A leucine on one of the target's helices lies against two antibody arginines, one from the heavy chain (HC) and one from the light chain (LC). The target is the delta subunit of 2-oxoglutarate oxidoreductase from Thermococci, or possibly one domain of it, and the binder is an antibody Fv. Every structure and outcome here is a computed prediction, and none comes from an assay.

Target sequence: MANVEVKKDNYLAVGKTEAVEISVDTFLCKGCGICVEMCPRKVFEWSQELSEKGVHYPVPVHADKCVKCKLCELLCPDFAIAVKW

Starting Fv: VH: QVQLQQSGPRLVRPSQTLSLTCAISGDSISEIGTIWSWIRQSPSRGLEWLGRTFYFKGVYNDYAVSVKSRITVNPDTSRNQFTLQLNSVTPEDTALYYCARLGVDFEGPGSIYFSYWGQGTLVTVSS VL: QSALTQPASVSGSPGQSITISCTGTSSDVGRSTYFNWYQQHPDKAPKVLLYEDSRRPSGVSSRFSGSKSGNTASLTISGLQAEDQADYHCSSRFRGKEEVFGGGTKLTVL

Predicted structure:
């Protein structure tokens, strides 16, 4: 079982494992949903709370499923997502 | 089994519109997670990415800044193809044009790269 | 003018090792997490050779290896063979959105 550490640090919604760290900048994100729906491993789920932009934002709660394809970074219109390892 | 078949005229006059078509088999242009691009190649500039289209509750496009004012990429889900239109061409637009699919290798480490390419279409822009 | 600079040509003899460089900025090369190499034989579309700086897809020989130092990425071909004669392109991402290719390097096997 892989452990996923999920937290929000200021404007960053972060999901982290020993293998990968995924962050969403909730100040930049406008809540379009591309990453939630297009991630082939369904890493992201919608937040329950609203950001300061008044939208639900993606949270990388399933970072342990990430295959590091970086599709979410490529397609994000707001440049809000980063994937590191 | 994905295959990309290109078609379109090989000679275009200056100031006119270059128009190319890429027909897709073995995959669907509207499949979520697939990204379809146009890339051209010339001796003076090498490989040059022009733009992409992908489907997510409608059509999204990104275009290279160098051609953004002249380019349109249109998907056609009913014919499972996508087109390139480049307006106001000059001889500097003479190139070998490729369509390509940017995809995720689910059976590998999950990185992305251009794994499927059309056969290429040499388009000459001249009088 | 490509944002990624490659030498126009390199050459080597069979059995030798050669290295092709690709130099850019910190954002395009040094800190980039999206960086690929493509091999292109005459009259054919490019084929991915390495991705993520140094990883090989299935079917690519271990004679091809990649490395990065500062803002320069390097493709090394060991045990050079005649079929390695081709054009080689590095690629990265500009401003997070645009795919960017180097100018390409023609490898001649002597």

Numbering is sequential along each chain, and residues marked HC or LC belong to the binder. Initially, HC Arg52 and LC Arg93 meet that leucine, target Leu74, while HC Ile35 and HC Phe54 cover its neighbour Leu75. Each mutant is made from and compared with the running best, which at first is this Fv.

The first mutant has glycine in place of LC Arg55 and aspartate in place of LC Glu99. Both together are predicted to be tolerated, without gain. Neither position, in CDR-L2 and CDR-L3 respectively, keeps contact with the target before or after, so there is probably little to lose.

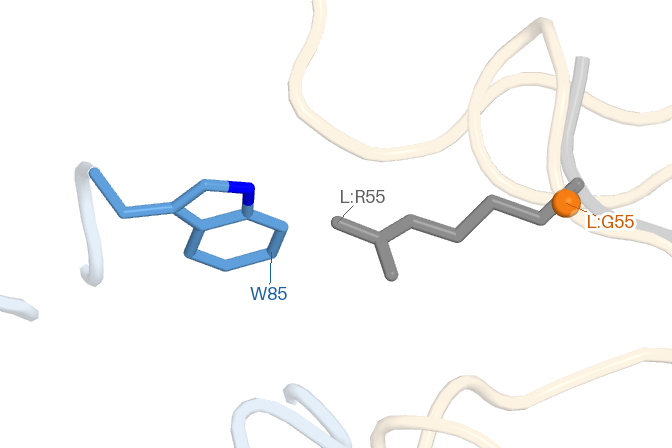
Glycine in place of LC Arg55 is shown with target Trp85, with the old side chain in gray, the new residue in orange and the target in blue. Throughout, dashed lines are the polar contacts of just the one model drawn; some don't hold up in repeat predictions, and the text doesn't count them.

With proline in place of HC Ile32 and glycine in place of HC Ser115, the Fv is level with the running best by the score. The CDR-H1 isoleucine grazes target Glu37 and Met38, and the proline grazes only Met38. HC position 115 stays off the target, so the interface hardly changes.

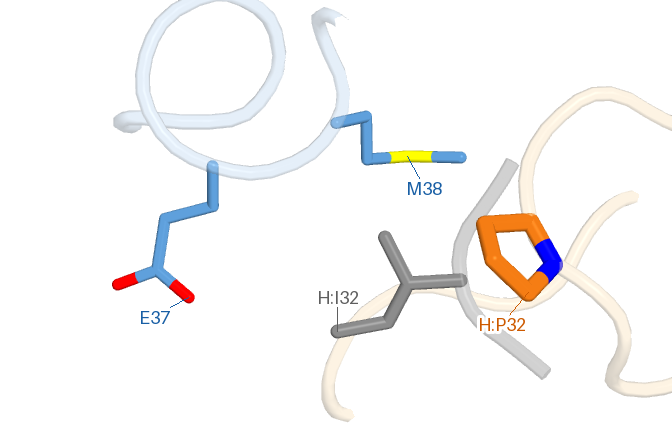
Proline in place of HC Ile32 appears with target Glu37 and Met38.

Isoleucine in place of HC Tyr55 and arginine in place of HC Phe56, both in CDR-H2, make no clear difference in silico. The phenylalanine lies across target Gly33, Ile34 and Glu37. Arginine keeps the latter two contacts and hydrogen bonds to the backbone of target Cys32, suggesting that its long side chain can stand in for the ring. The isoleucine brushes target Met38 and LC Tyr34 gains bonds to target Lys70 and Glu73, but these extra contacts bring no advantage.

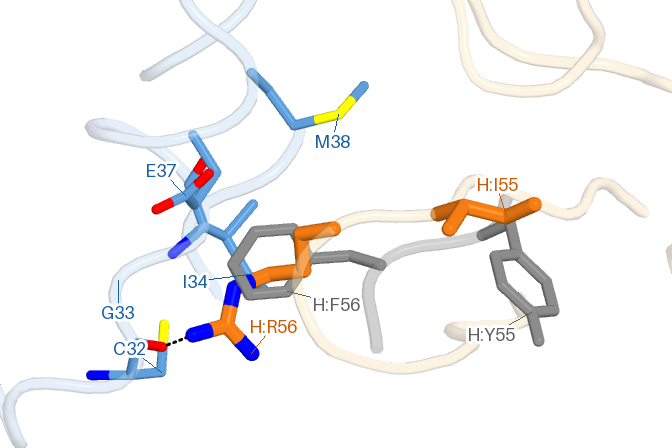
Isoleucine in place of HC Tyr55 and arginine in place of HC Phe56 are drawn with target Cys32, Ile34, Glu37 and Met38.

Arginine in place of HC Ile35, paired with proline in place of HC Gly110, is predicted to be severely damaging. Beforehand, the isoleucine rests on target Leu75 and the CDR-H3 glycine skims target Val67 and Cys69. The mutant cannot be placed reliably, so its contacts are unknown. A charge forced against leucine could be responsible, as could proline restricting a flexible loop.

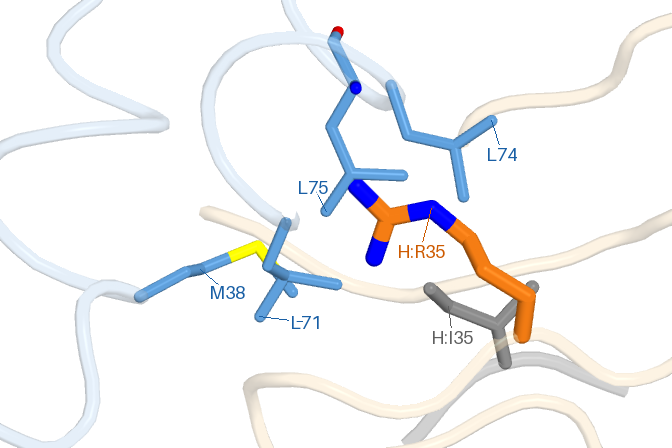
Arginine in place of HC Ile35 is overlaid on the earlier pose, with target Met38, Leu71, Leu74 and Leu75.

A mutant with histidine in place of HC Ser111 and proline in place of LC Thr33 performs much like the running best in silico. Neither serine nor histidine holds the target. The CDR-L1 proline makes a new contact with target Lys70 while HC Ile112 leaves target Cys69, perhaps an even trade.

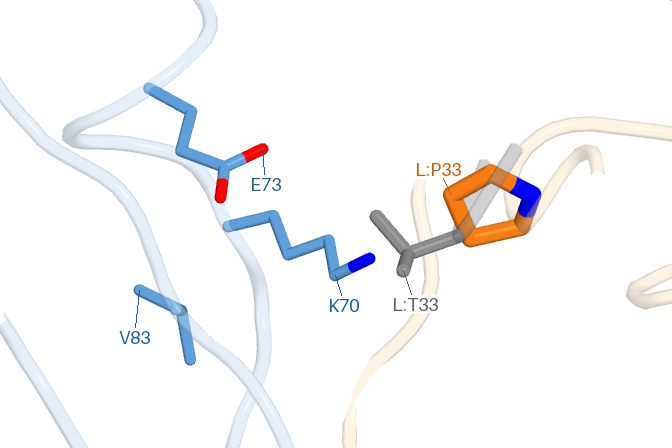
Proline in place of LC Thr33 is shown with target Lys70, Glu73 and Val83.

Asparagine in place of HC Phe56 and proline in place of HC Lys57 give a mutant that is inferior by the score. The ring that covers target Gly33, Ile34 and Glu37 is removed, whereas the lysine has no lasting contact to lose. The new pose is too uncertain to interpret, though a short polar side chain may cover this patch poorly, or proline may distort CDR-H2.

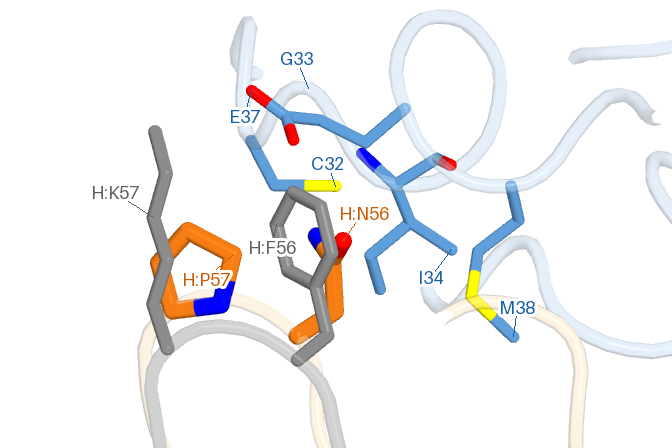
Asparagine in place of HC Phe56 and proline in place of HC Lys57 appear with target Gly33, Ile34 and Glu37.

Arginine in place of HC Phe56 returns, now with glutamate in place of HC Gly33, and the pair underperforms in silico. The arginine lies along target Ile34, Glu37 and Met38, and both it and HC Lys57 form salt bridges to Glu37. The glutamate meets target Pro40 where glycine only grazes Met38, and LC Thr33 bonds to target Lys70. These contacts do not explain the decline. Since the arginine is tolerated in another pairing, a carboxylate beside nonpolar residues is a plausible but unproven cause.

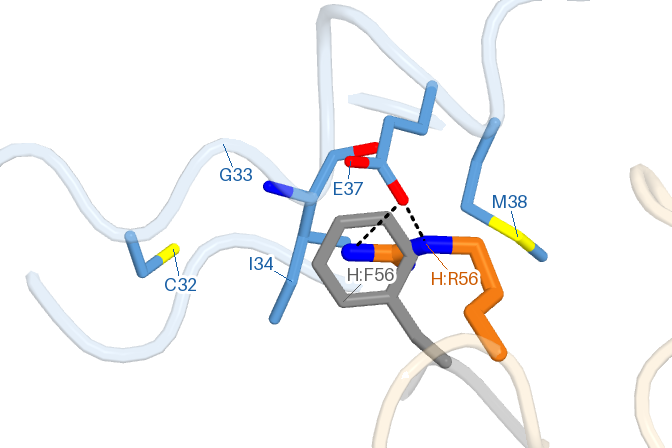
Arginine in place of HC Phe56 is drawn with target Ile34, Glu37 and Met38.

Tryptophan in place of HC Phe54, with lysine in place of LC Arg95, is predicted to be tolerated but no better. The larger ring retains target Met38 and Leu75 and gives up Ile34, so either aromatic seems to suit this hydrophobic patch. The LC position is out of contact with either residue.

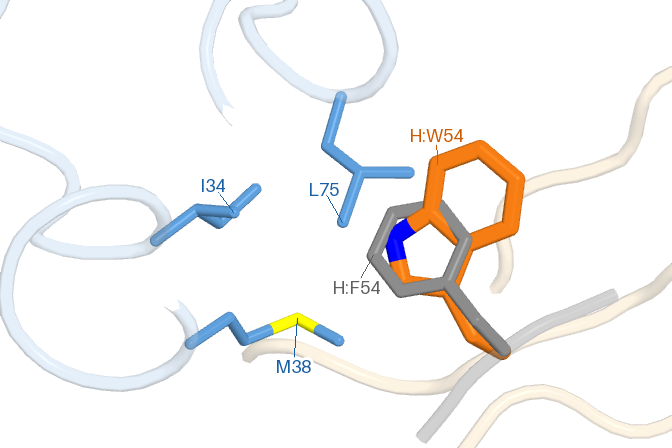
Tryptophan in place of HC Phe54 is shown with target Ile34, Met38 and Leu75.

In CDR-H1, serine in place of HC Ile32 and valine in place of HC Gly33 leave the score essentially unchanged. Serine drops the faint contacts with target Glu37 and Met38, while valine settles against Met38, which glycine only brushes. In effect, the nonpolar side chain moves one position along the loop.

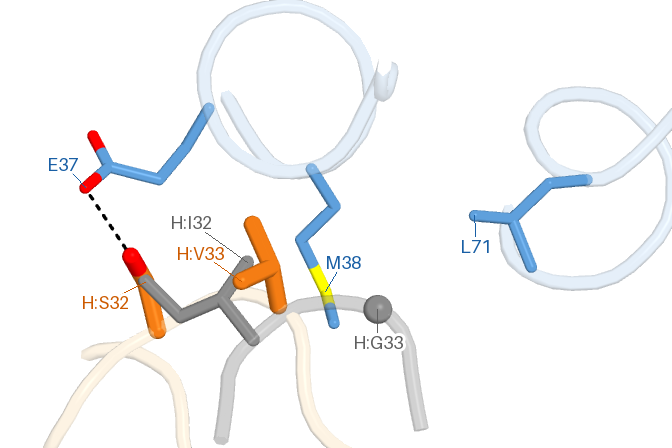
Serine in place of HC Ile32 and valine in place of HC Gly33 appear with target Glu37, Met38 and Leu71.

Combining isoleucine in place of HC Phe54 with glutamate in place of HC Phe106 is predicted to be damaging. Of target Ile34, Met38 and Leu75, the isoleucine reaches only Leu75, and the CDR-H3 glutamate loses a slight contact with target Pro40. Taken with the tolerated tryptophan, this suggests that HC position 54 needs breadth as well as hydrophobicity, although the glutamate may share the blame.

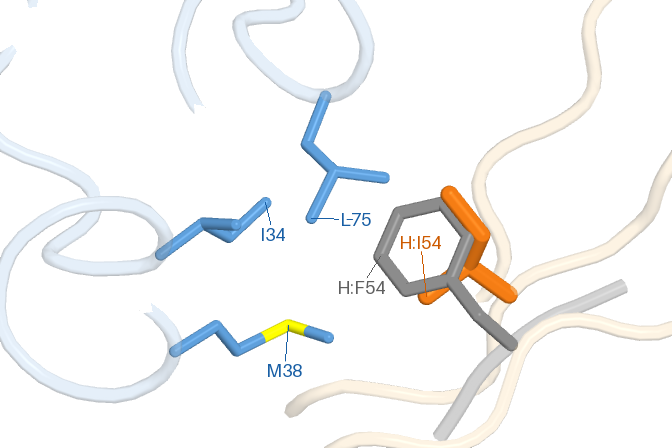
Isoleucine in place of HC Phe54 is drawn with target Ile34, Met38 and Leu75.

The next mutant, still built on the starting Fv, has proline in place of HC Val59 and lysine in place of LC Arg55. It outperforms that Fv in silico and becomes the running best. Neither position engages the target before or after, so the contacts offer no explanation. Proline might steady CDR-H2, but that is conjecture.

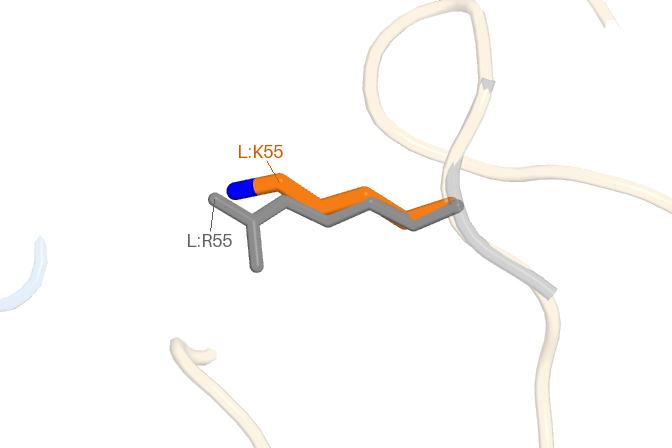
Lysine in place of LC Arg55 is shown with the earlier binder overlaid on the mutant's pose and no target residue near enough to draw.

Glutamine in place of HC Tyr60 and arginine in place of LC Gly30 are together predicted to be advantageous, and both are carried forward. The tyrosine's contacts with target Ile34 and Pro77 disappear, and neither new residue holds the target. However, LC Tyr34 gains a hydrogen bond to the backbone of target Lys68 and leans on Trp85, so the benefit may come indirectly through CDR-L1.

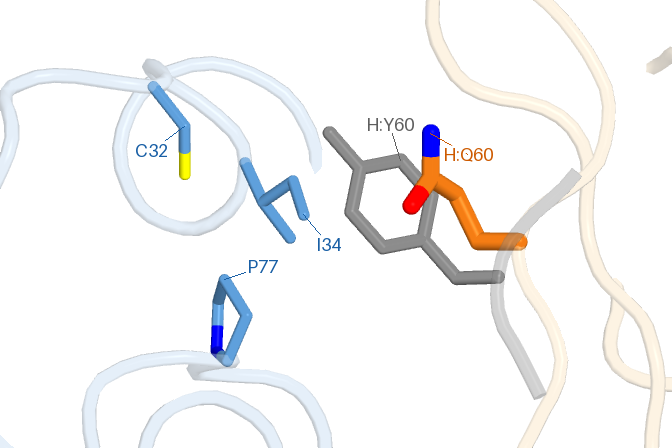
Glutamine in place of HC Tyr60 appears with target Cys32, Ile34 and Pro77.

With leucine in place of HC Arg52 and glycine in place of LC Arg31, the mutant roughly ties in silico and is not kept. Leucine touches target Leu74 as arginine does, suggesting that this contact depends on hydrocarbon more than charge. Glycine keeps just a trace of the LC arginine's contact with target Trp85, and HC Phe56 leaves target Cys32, at no evident cost.

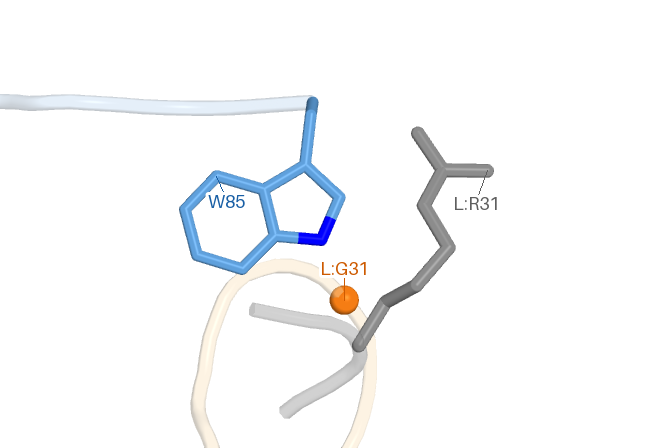
Glycine in place of LC Arg31 is shown with target Trp85.

Two CDR-H3 mutations, phenylalanine in place of HC Leu102 and aspartate in place of HC Gly108, make the Fv inferior by the score. The ring presses on target Leu74, which the leucine only grazes, and HC position 108 remains out of contact. Meanwhile LC Tyr34 loses its bond to the backbone of target Lys68. Added bulk or a less flexible loop may shift the fit at the light chain's expense.

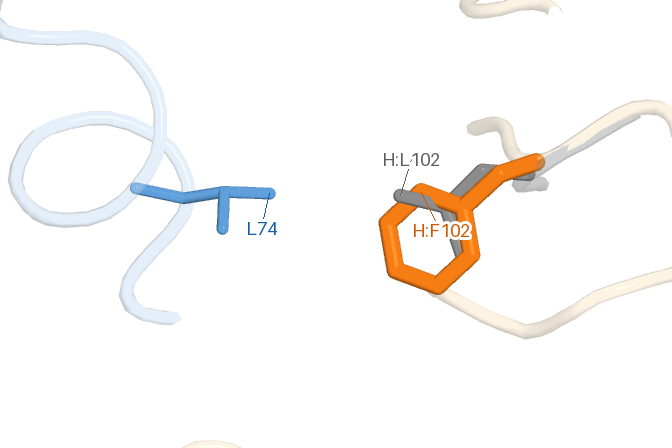
Phenylalanine in place of HC Leu102 is drawn with target Leu74.

Leucine in place of HC Ile112 and asparagine in place of LC Thr33 yield a mutant that is superior by the score and becomes the running best. Isoleucine contacts target Cys69 and Leu71, whereas leucine, branching one carbon farther out, spans Leu71 and Leu74. The LC residue swaps a faint contact with target Lys70 for one with Trp85, and HC Phe56 parts from target Cys32. A closer hydrophobic fit along the helix is a reasonable inference, though the two mutations arrive together.

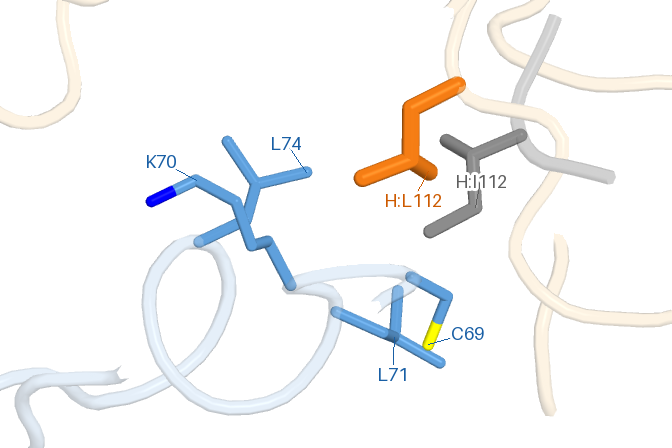
Leucine in place of HC Ile112 appears with target Cys69, Lys70, Leu71 and Leu74.

Restoring threonine in place of LC Asn33, with arginine in place of LC Lys97, is predicted to be neutral, and the running best stands. Threonine brushes target Lys70 as well as Trp85. In CDR-L3, arginine keeps the lysine's contact with target Phe79 and its bond to the Cys76 backbone, and exchanges packing against Leu74 for a backbone bond. The harmless reversal hints that HC Leu112 matters more than the asparagine, unless the arginine compensates.

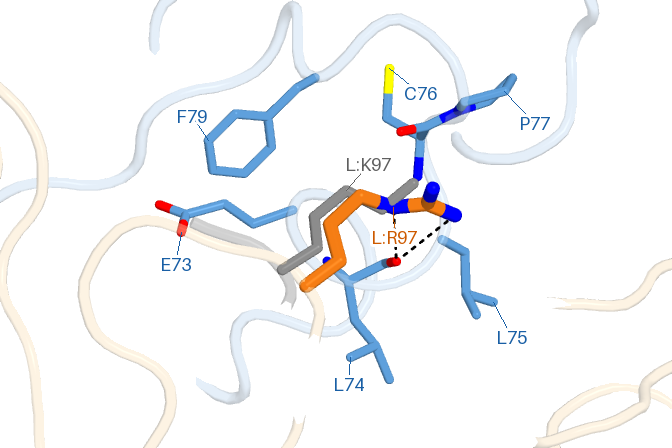
Arginine in place of LC Lys97 is shown with target Leu74, Cys76 and Phe79.

A CDR-L1 mutant with phenylalanine in place of LC Arg31 and isoleucine in place of LC Tyr34 underperforms in silico. In the running best, this arginine now lies against target Glu73 and Ala82 and bonds to the backbone of Phe79 and Ile81, and phenylalanine keeps none of that. Isoleucine still touches target Lys70 and Trp85 but has no hydroxyl for the Lys68 backbone. LC Ser32 also loses its hold on target Lys70 and Trp85, while HC Phe56 regains Cys32. The lost hydrogen bonds probably matter, and glycine may be tolerated earlier at LC position 31 because the arginine there has yet to form its bonds.

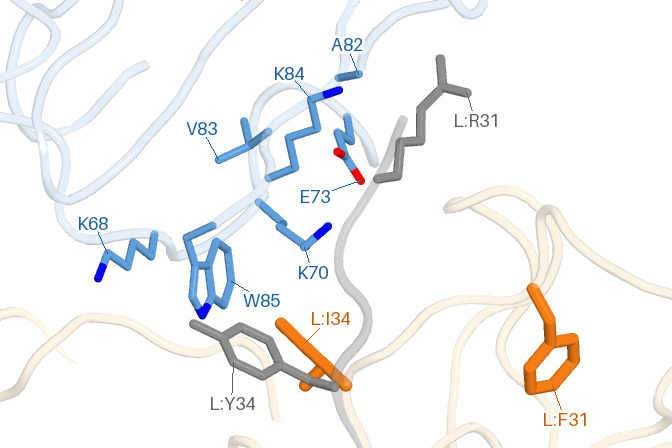
Phenylalanine in place of LC Arg31 and isoleucine in place of LC Tyr34 are drawn with target Lys68, Lys70, Glu73, Ala82 and Trp85.

Tyrosine in place of HC Leu112, with glycine in place of LC Arg30, is far inferior by the score. Tyrosine contacts target Cys69 and Leu71 and loses Leu74, while glycine gives up the arginine's light touch on target Ala82, Val83 and Lys84. The earlier isoleucine has the same partners as tyrosine, so losing Leu74 seems insufficient to explain so large a drop. The ring's bulk or a looser CDR-L1 may contribute.

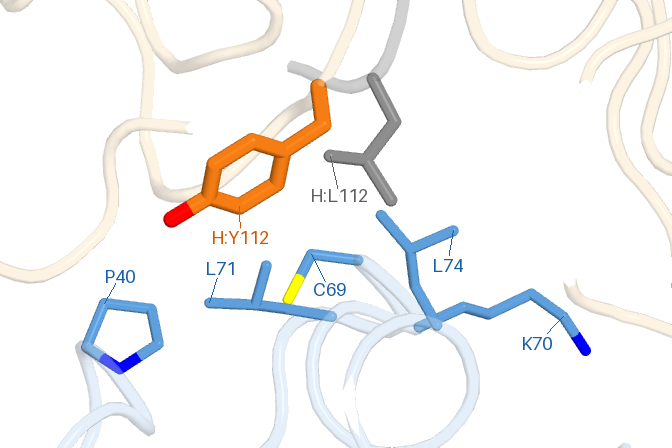
Tyrosine in place of HC Leu112 appears with target Pro40, Cys69, Leu71 and Leu74.

The best design overall carries HC Pro59, Gln60 and Leu112 with LC Arg30, Asn33 and Lys55. It far outperforms the starting Fv in silico, and its interface is modelled with confidence.

Final Fv: VH: QVQLQQSGPRLVRPSQTLSLTCAISGDSISEIGTIWSWIRQSPSRGLEWLGRTFYFKGPQNDYAVSVKSRITVNPDTSRNQFTLQLNSVTPEDTALYYCARLGVDFEGPGSLYFSYWGQGTLVTVSS VL: QSALTQPASVSGSPGQSITISCTGTSSDVRRSNYFNWYQQHPDKAPKVLLYEDSKRPSGVSSRFSGSKSGNTASLTISGLQAEDQADYHCSSRFRGKEEVFGGGTKLTVL

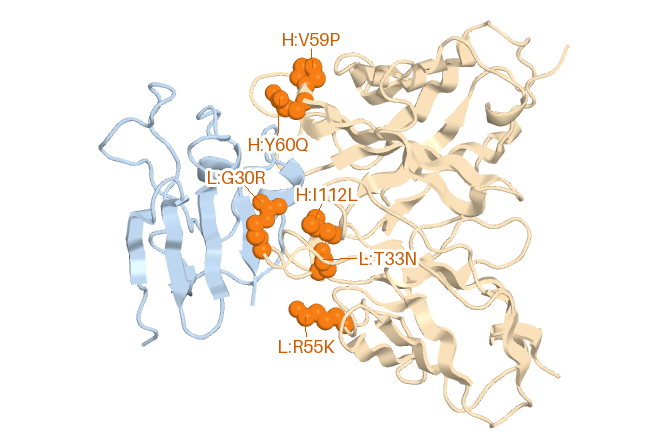
The whole final complex shows the target in pale blue and the binder in pale orange, with side chains that differ from the start as orange spheres.

For this target, the predictions favor nonpolar cover over its helical residues: HC Ile35 on Leu75, a broad aromatic at HC position 54 near Ile34, Met38 and Leu75, and leucine at HC position 112 across Leu71 and Leu74. HC position 52 can meet target Leu74 with either arginine or leucine. HC position 56 suits a ring or a long side chain over target Ile34 and Glu37, beside the salt bridge from HC Lys57 to Glu37.

From the light chain, they favor hydrogen bond donors that reach the target's backbone: LC Arg31 to Phe79 and Ile81, LC Tyr34 to Lys68, and lysine or arginine at LC position 97 to Cys76. LC Ser32 adds bonds to target Lys70, Val83 and Trp85. Positions with little direct contact, such as HC 59 and 60 and LC 30 and 55, are also worth varying.

The warnings all come from paired mutations and so remain tentative. The predictions disfavor charge at HC positions 33 and 35, smaller side chains at HC 54 and 56, bulky rings at HC 102 and 112, and the loss of CDR-L1's hydrogen bond donors.